A phenylalanine on a loop of guanylate kinase, the target here, marks a site where aromatic rings sit among charged side chains. Against it lies a helical minibinder of 68 residues. All structures and outcomes here are computed, and none was measured in an experiment.

Target sequence: MNKGKLIVISGPSGAGKGTVIKQVLRRKDNVALSVSCTTRAPRPGEQEGVDYYYVSKEKFAQMIEEDGFLEYESFFDNSYGTPEEPVRKQLAQGINVILEIDVKGGMNIKKKVPEAELIFIAPPSMEILRSRLVGRKTETPDQIEKRTKRAFEEMQYQEQYDYVVVNDDLQQAVQQVIDIIEK

Starting binder sequence: MSKEEIARRFIAAVREMGGEGSMAEALRKAGIEDNPENRRKLEEFEDLLMPVKKEAREEAEEERRRRQ

The two are predicted to dock like this:
């Protein structure tokens, strides 16, 4: 049985990463999205082991001390992180695991897991990216400009990724990601 | 206040705070009443808010480095 691959997907907000990932998961039975740990309580409709692994703050801290996360981050009073053991178990079963993370997180994961394959999802242009951000209605023009500048900075890291997939035609981008996974 | 206006104010507050501080402090700075309903409204934007907070912290960290 061939081991699965850890696939790290990054790219600026507005590049369509989530849509690409959703289509890959729909088309391939041997690909799973990573399930994170969180210290927050489940929301209505969320399920243990599906949406998150819900753990105590004490357990989360213990896992940090044991170097048990591929990545982790805090958000105010709560923490989120990708546990390494469940991912490696899935890989050993031949399941490819997608981890969606920012570029700095992706670089850190590559250091910890050199065999990880890093895919950068790029927009066709910065103009198209900006137009997608404007449609969200949650940000002022100044906030959108800051996100656009941050997205441009993130685009500078794509050359350090193993693969770049330009998301112009969704189905072509999805197929390119599948081809990389199956390579 | 609409969910969108709450998110806009909260984002601005988080950025002004350099990605630091408590939820209560961020709500106060944003002019948002700290109650369970408003906290639930912000939870709907968590995927947007998490990178904003991280980015703000990184920007503040870079500024400290440049000044040294």
């Amino acid at each position: 049985m061939n081991k699965g691959k850890l696939i790290v997907i990054s790219g600026p907000s507005g590049a369509g990463k989530g849509t690409v990932i959703k289509q890959v998961l729909r088309r391939k039975d041997n690909v799973a999205l990573s399930v994170s740990c969180t210290t927050r309580a489940p929301r209505p409709g969320e399920q243990e082991g599906v949406d998150y692994y819900y753990v105590s703050k004490e357990k989360f801290a213990q896992m940090i001390e044991e170097d048990g996360f591929l990545e982790y981050e805090s958000f105010f009073d709560n923490s989120y992180g990708t546990p390494e053991e469940p991912v490696r178990k899935q890989l050993a079963q031949g399941i490819n695991v997608i981890l969606e993370i920012d570029v700095k997180g992706g670089m850190n994961i590559k250091k910890k897991v050199p065999e990880a394959e890093l895919i950068f999802i790029a927009p066709p242009s910065m103009e198209i990216l900006r137009s997608r951000l404007v449609g969200r209605k949650t940000e002022t023009p100044d906030q959108i400009e800051k996100r656009t500048k941050r997205a441009f900075e993130e685009m500078q890291y794509q050359e350090q990724y193993d693969y770049v997939v330009v998301n112009d035609d969704l189905q072509q981008a999805v197929q390119q990601v599948i081809d990389i996974i199956e390579k | 206040m609409s969910k969108e206006e709450i998110a806009r104010r909260f984002i601005a507050a988080v950025r002004e705070m350099g990605g630091e501080g408590s939820m209560a402090e961020a709500l106060r700075k944003a002019g948002i009443e700290d109650n369970p309903e408003n906290r639930r409204k912000l939870e709907e934007f968590e995927d947007l808010l998490m990178p904003v907070k991280k980015e703000a912290r990184e920007e503040a960290e870079e500024e400290r480095r440049r000044r040294q």

Every change is in the binder. Each variant is built on and compared with the template, the best design so far, which is initially the starting binder.

What does p.Lys54Asp do in helix 3, where the lysine forms a salt bridge with target Asp102? It is predicted to weaken binding, and the variant has no reliable pose. Repulsion between two acids probably replaces the attraction.

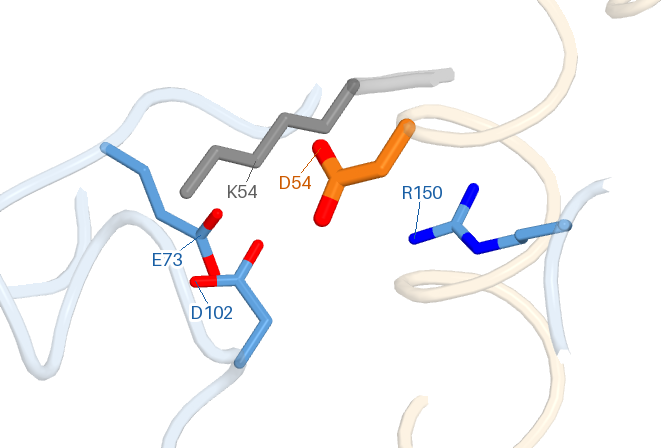
The change p.Lys54Asp, old side chain gray and new one orange, with target Glu73, Asp102 and Arg150 in blue. Only one of the repeated predictions is pictured each time, with dashes for its possible hydrogen bonds; the text counts only contacts that most of the models share.

What if p.Ser22Met, at a loop serine grazing target Phe76, joins p.Glu55Asp, at a helix 3 glutamate lying against target Arg150 and near target Glu154? Predicted binding is weaker. The binder's placement is uncertain, and this pair cannot show which change is responsible.

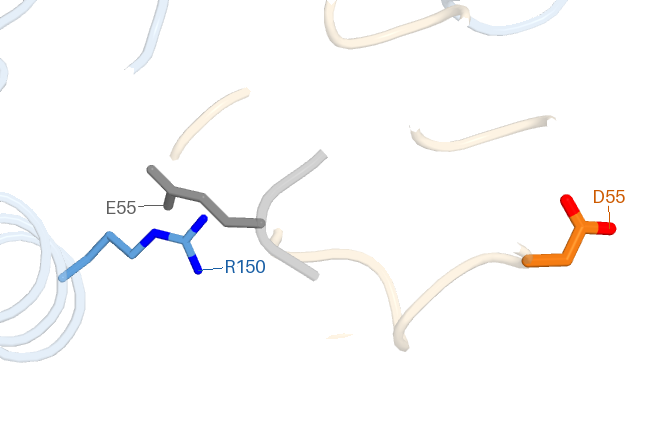
The change p.Glu55Asp, laid onto the earlier design's pose, with target Arg150.

How does p.Glu55Asn fare alone, replacing that same glutamate beside target Arg150? It is expected to reduce affinity, and no dependable pose emerges. The acid's charge or reach toward the arginine may matter more than any repulsion from target Glu154.

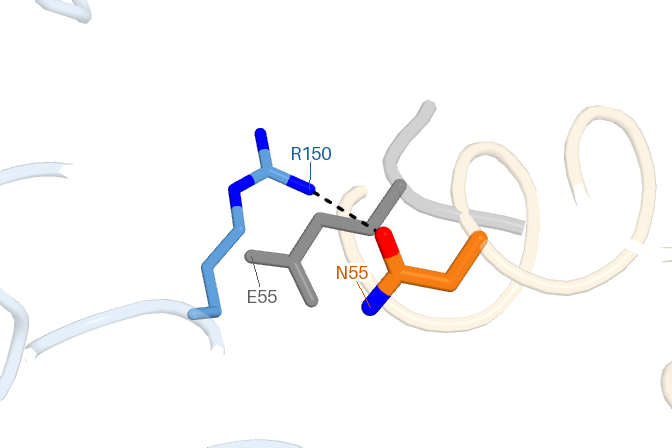
The change p.Glu55Asn with target Arg150.

Binder Arg8 in helix 1 hydrogen-bonds to the target's Lys137 backbone and Gln143 and touches its Thr138 and Glu139, while binder Leu48 in helix 3 also meets that threonine. What follows from p.Arg8Asn with p.Leu48Ser? The variant is inferior by the score and cannot be placed with confidence. The shorter side chains may leave target Thr138 poorly covered, though their effects cannot be separated.

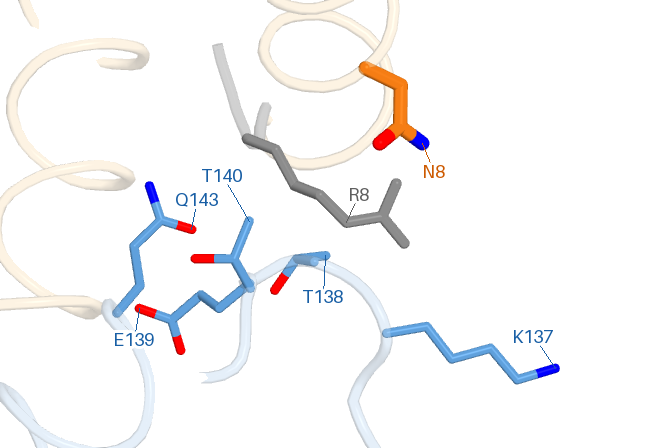
The change p.Arg8Asn, laid onto the earlier design's pose, with target Lys137, Thr138, Glu139 and Gln143.

What about p.Ser22Val, at the loop serine that brushes target Phe76? It is predicted to diminish binding, with no trustworthy pose. So faint a contact does not explain the loss, but the loop may prefer a polar side chain.

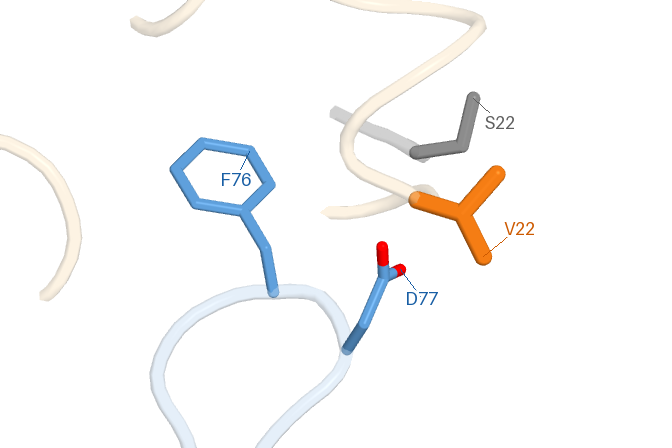
The change p.Ser22Val with target Phe76 and Asp77.

Binder Glu46 in helix 3 forms salt bridges with the target's Arg40 and Arg43, hydrogen-bonds to its Tyr80 and touches its Phe75. What happens when p.Glu46Lys accompanies p.Glu55Phe, at the acid beside target Arg150? Predicted binding is weaker, and the pose is unresolved. Both changes remove acids that face arginines, and the lysine probably adds repulsion.

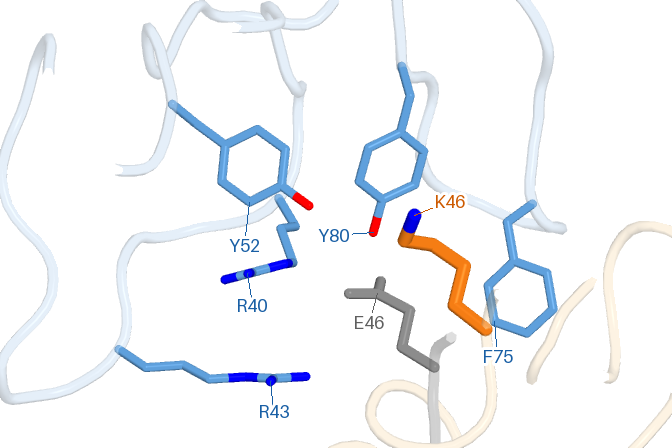
The change p.Glu46Lys with target Arg40, Arg43, Tyr52, Phe75 and Tyr80.

And p.Glu46Arg, at the same arginine-facing acid, with p.Arg15Glu, at a helix 1 arginine that pairs with target Glu139 and touches target Gln143? This combination is expected to reduce affinity, and it yields no credible pose. Each reversal would turn a salt bridge into a meeting of like charges, so either could contribute.

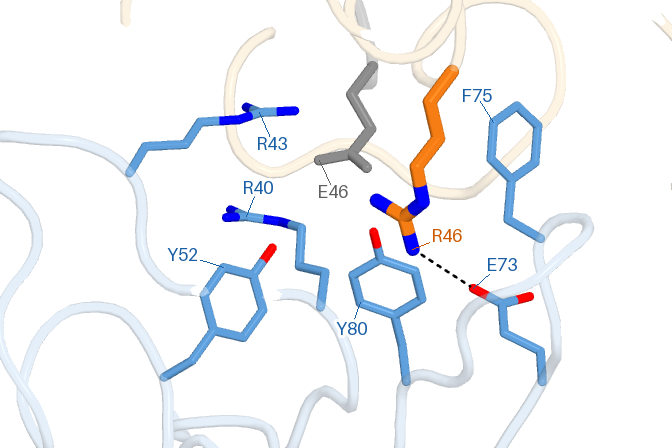
The change p.Glu46Arg with target Arg40, Arg43, Tyr52, Glu73, Phe75 and Tyr80.

What comes of p.Glu43Arg in helix 3, where the glutamate holds target Arg43 through a salt bridge and a backbone hydrogen bond? It is predicted to weaken binding. There is no reliable pose to inspect, but repulsion between arginines is a likely cause.

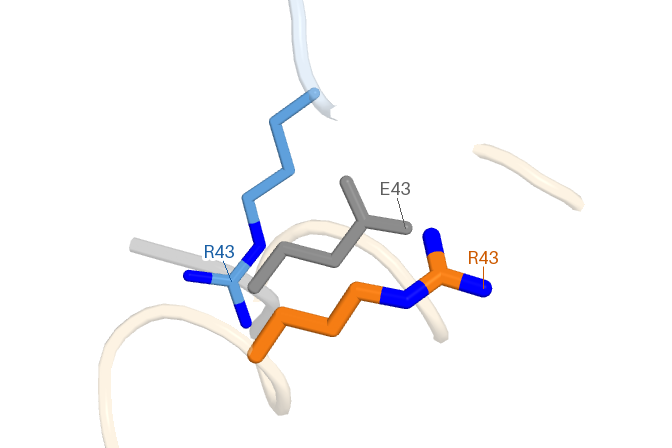
The change p.Glu43Arg with target Arg43.

How does p.Glu43Asp, at that partner of target Arg43, combine with p.Met50Arg, at a helix 3 methionine resting against target Phe75 and Tyr80? The pair is predicted to strengthen binding, and both changes enter the template. Binder Asp43 keeps the salt bridge, though not the backbone hydrogen bond. Binder Arg50 still meets both rings and adds a salt bridge with target Glu73. Arginine plausibly supplies methionine's long nonpolar stem plus a useful charge, but neither change is tested alone.

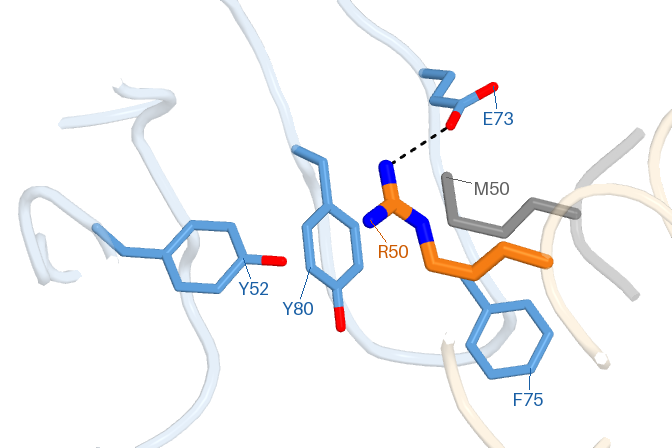
The change p.Met50Arg with target Tyr52, Glu73, Phe75 and Tyr80.

What is the effect of p.Pro51Glu, at a helix 3 proline with no steady target contact? Predicted binding is much stronger, and the change is carried forward. The new glutamate forms a salt bridge with target Arg147, as binder Glu55 now does too. Binder Ile11 gains contact with target Glu139, while binder Arg15 comes near the like charge of target Arg147. The gain probably reflects the new charge pairing, perhaps helped by a more regular helix, since proline lacks the backbone hydrogen that helices use for bonding.

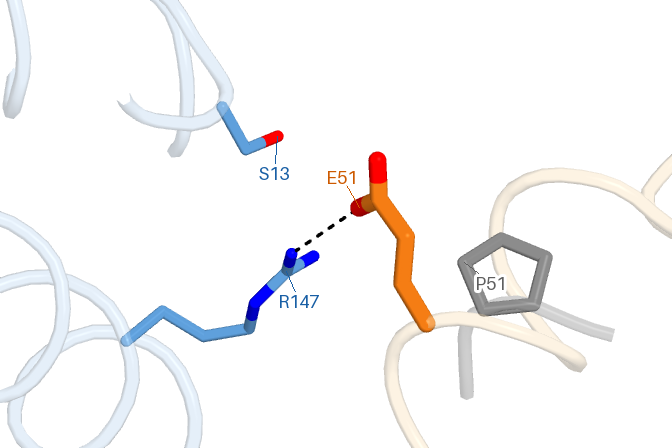
The change p.Pro51Glu with target Ser13 and Arg147.

What does p.Lys53Tyr do in helix 3, where the lysine lies along target Phe75 and Phe76? It is expected to enhance affinity and joins the template. The tyrosine meets both rings and target Ser74, and hydrogen-bonds to the target's Phe76 backbone. Elsewhere, binder Ile11 touches target Gln143, binder Met23 reaches target Phe75, and binder Glu46 hydrogen-bonds to target Tyr52. A ring with a polar tip seems to suit this aromatic patch better than a flexible, charged chain.

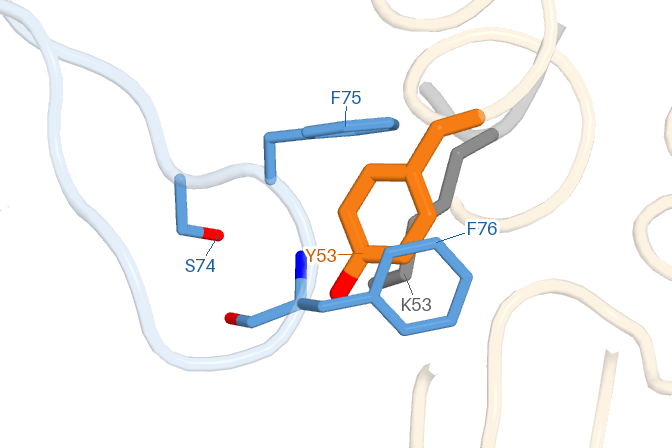
The change p.Lys53Tyr with target Ser74, Phe75 and Phe76.

Binder Arg50 pairs with the target's Glu73 and touches its Phe75 and Tyr80, while binder Glu58, farther along helix 3, pairs with target Arg150 near target Asp102. How do p.Arg50Trp and p.Glu58Trp fare together? They are predicted to diminish binding and are not kept. Binder Trp50 retains the same neighbors, and binder Trp58 spreads over the target's Val103, Lys104, Arg150, Glu154 and Tyr157, hydrogen-bonding to its Glu153. Other contacts appear, including a salt bridge from binder Glu51 to target Arg136. However, both replaced salt bridges vanish, binder Glu46 loses its hydrogen bonds to target Tyr52 and Tyr80, and binder Met23 leaves target Phe75. The added surface apparently fails to repay these losses, though neither tryptophan can be singled out.

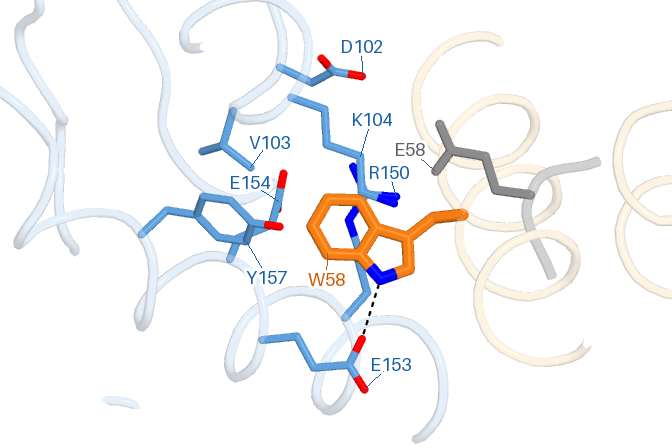
The change p.Glu58Trp with target Asp102, Val103, Lys104, Arg150, Glu153, Glu154 and Tyr157.

What happens with p.Ser22Thr, at the loop serine skimming target Phe76? Predicted binding is about the same, so the template stands. Threonine touches the ring just as lightly, while binder Ile11 loses target Glu139 and binder Glu46 loses its bond to target Tyr52. The retained hydroxyl may explain why threonine is tolerated and similarly shaped valine is not, although their templates differ.

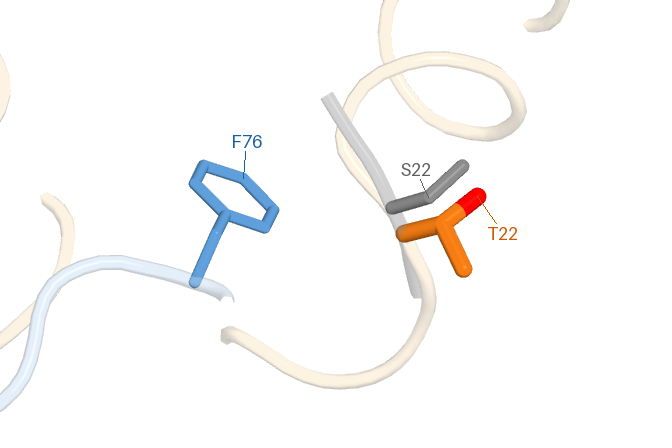
The change p.Ser22Thr with target Phe76.

What follows from p.Glu59Ala, at a helix 3 glutamate that only just reaches target Lys146? Expected affinity is essentially unchanged, and the change is not adopted. The alanine has no lasting target contact, and binder Ile11 slips off target Gln143. This peripheral acid probably contributes little.

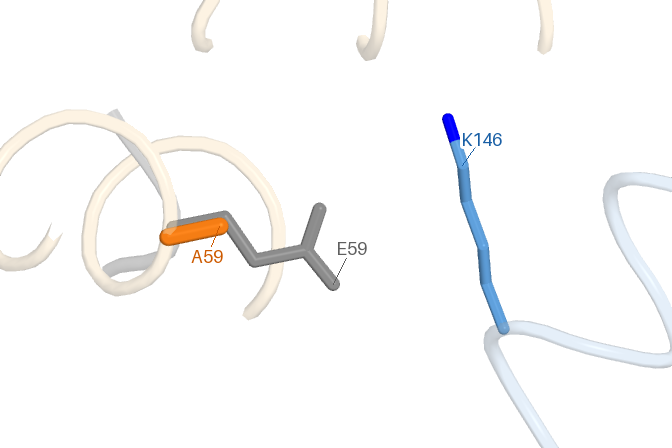
The change p.Glu59Ala with target Lys146.

Binder Arg15 now pairs with the target's Glu139, touches its Lys146 and sits near its Arg147. What if p.Arg15Trp accompanies p.Ser22Thr, at the serine bordering target Phe76? The variant is about level by the score, leaving the template as it is. The tryptophan keeps only the lysine contact, and the threonine still grazes the ring. Binder Ile11 and Glu46 lose the same contacts as with p.Ser22Thr alone. Relief from repulsion may offset the lost salt bridge.

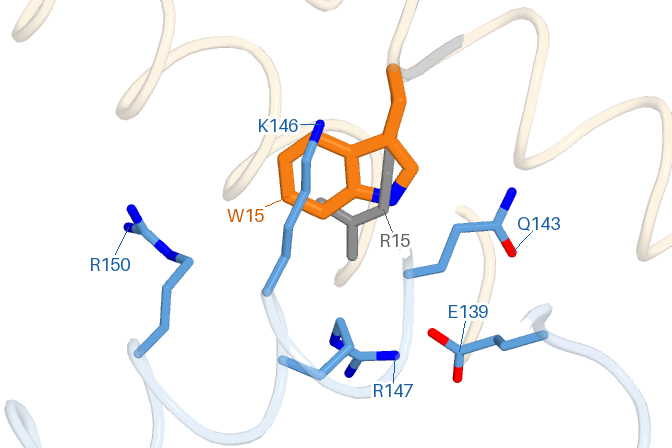
The change p.Arg15Trp with target Glu139, Gln143, Lys146, Arg147 and Arg150.

How does p.Met23Leu fare in helix 2, where the methionine touches target Phe75 and Phe76? Predicted binding hardly moves, and methionine stays. Leucine keeps only the Phe76 contact, and binder Glu46 loses its bond to target Tyr52. Nonpolar cover for that ring may be enough here.

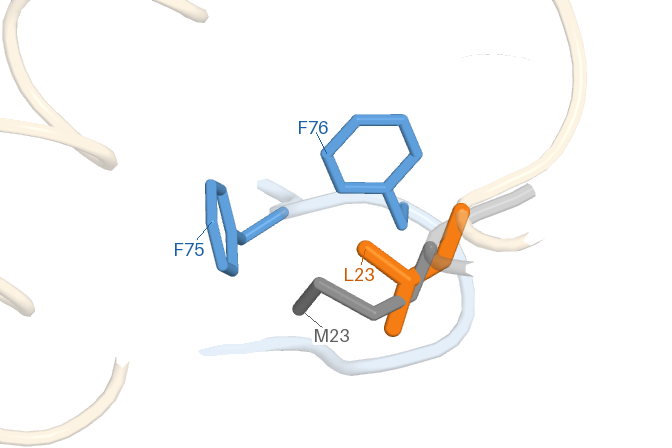
The change p.Met23Leu with target Phe75 and Phe76.

Which design is best overall? It is the template carrying p.Glu43Asp, p.Met50Arg, p.Pro51Glu and p.Lys53Tyr. Its predicted binding is far stronger than that of the starting binder, and its interface is modelled with confidence.

Final binder sequence: MSKEEIARRFIAAVREMGGEGSMAEALRKAGIEDNPENRRKLDEFEDLLREVYKEAREEAEEERRRRQ

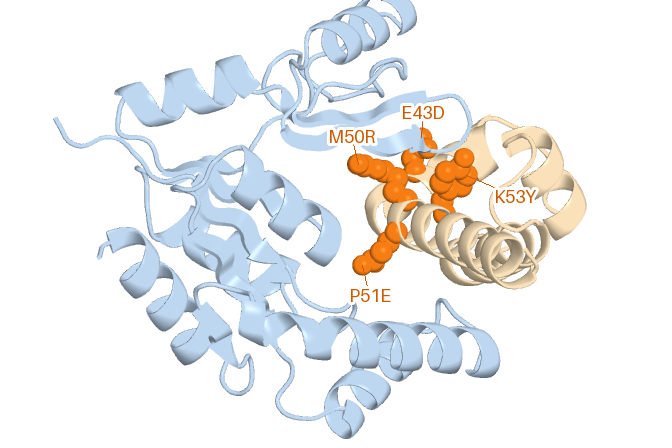
The final complex, target pale blue and binder pale orange, with side chains that differ from the start as orange spheres.

What, then, does this target want from a binder? The predictions favor matched charges along helix 3: acids at binder positions 43 and 46 for the target's Arg40 and Arg43 patch, and glutamates at 51, 55 and 58 for its Arg147 and Arg150 patch. Among these, they favor arginine at binder position 50 for target Glu73 and the nearby rings, and lysine at 54 for target Glu73 and Asp102.

Around target Phe75 and Phe76, they favor tyrosine at binder position 53, supported by the binder's nonpolar Phe10, Val14, Ala26 and Leu49, with methionine or leucine at 23. Target Thr138 stays covered by binder Ala7, Arg8, Phe45 and Leu48. Binder positions 15 and 59 appear more forgiving, and 22 accepts serine or threonine.

The predictions argue against reversing the paired charges of helix 3, keeping proline at 51, shortening the glutamate at 55 or putting valine at 22. They also disfavor trimming binder positions 8 and 48 together, or trading the salt bridges at both 50 and 58 for tryptophan's bulk.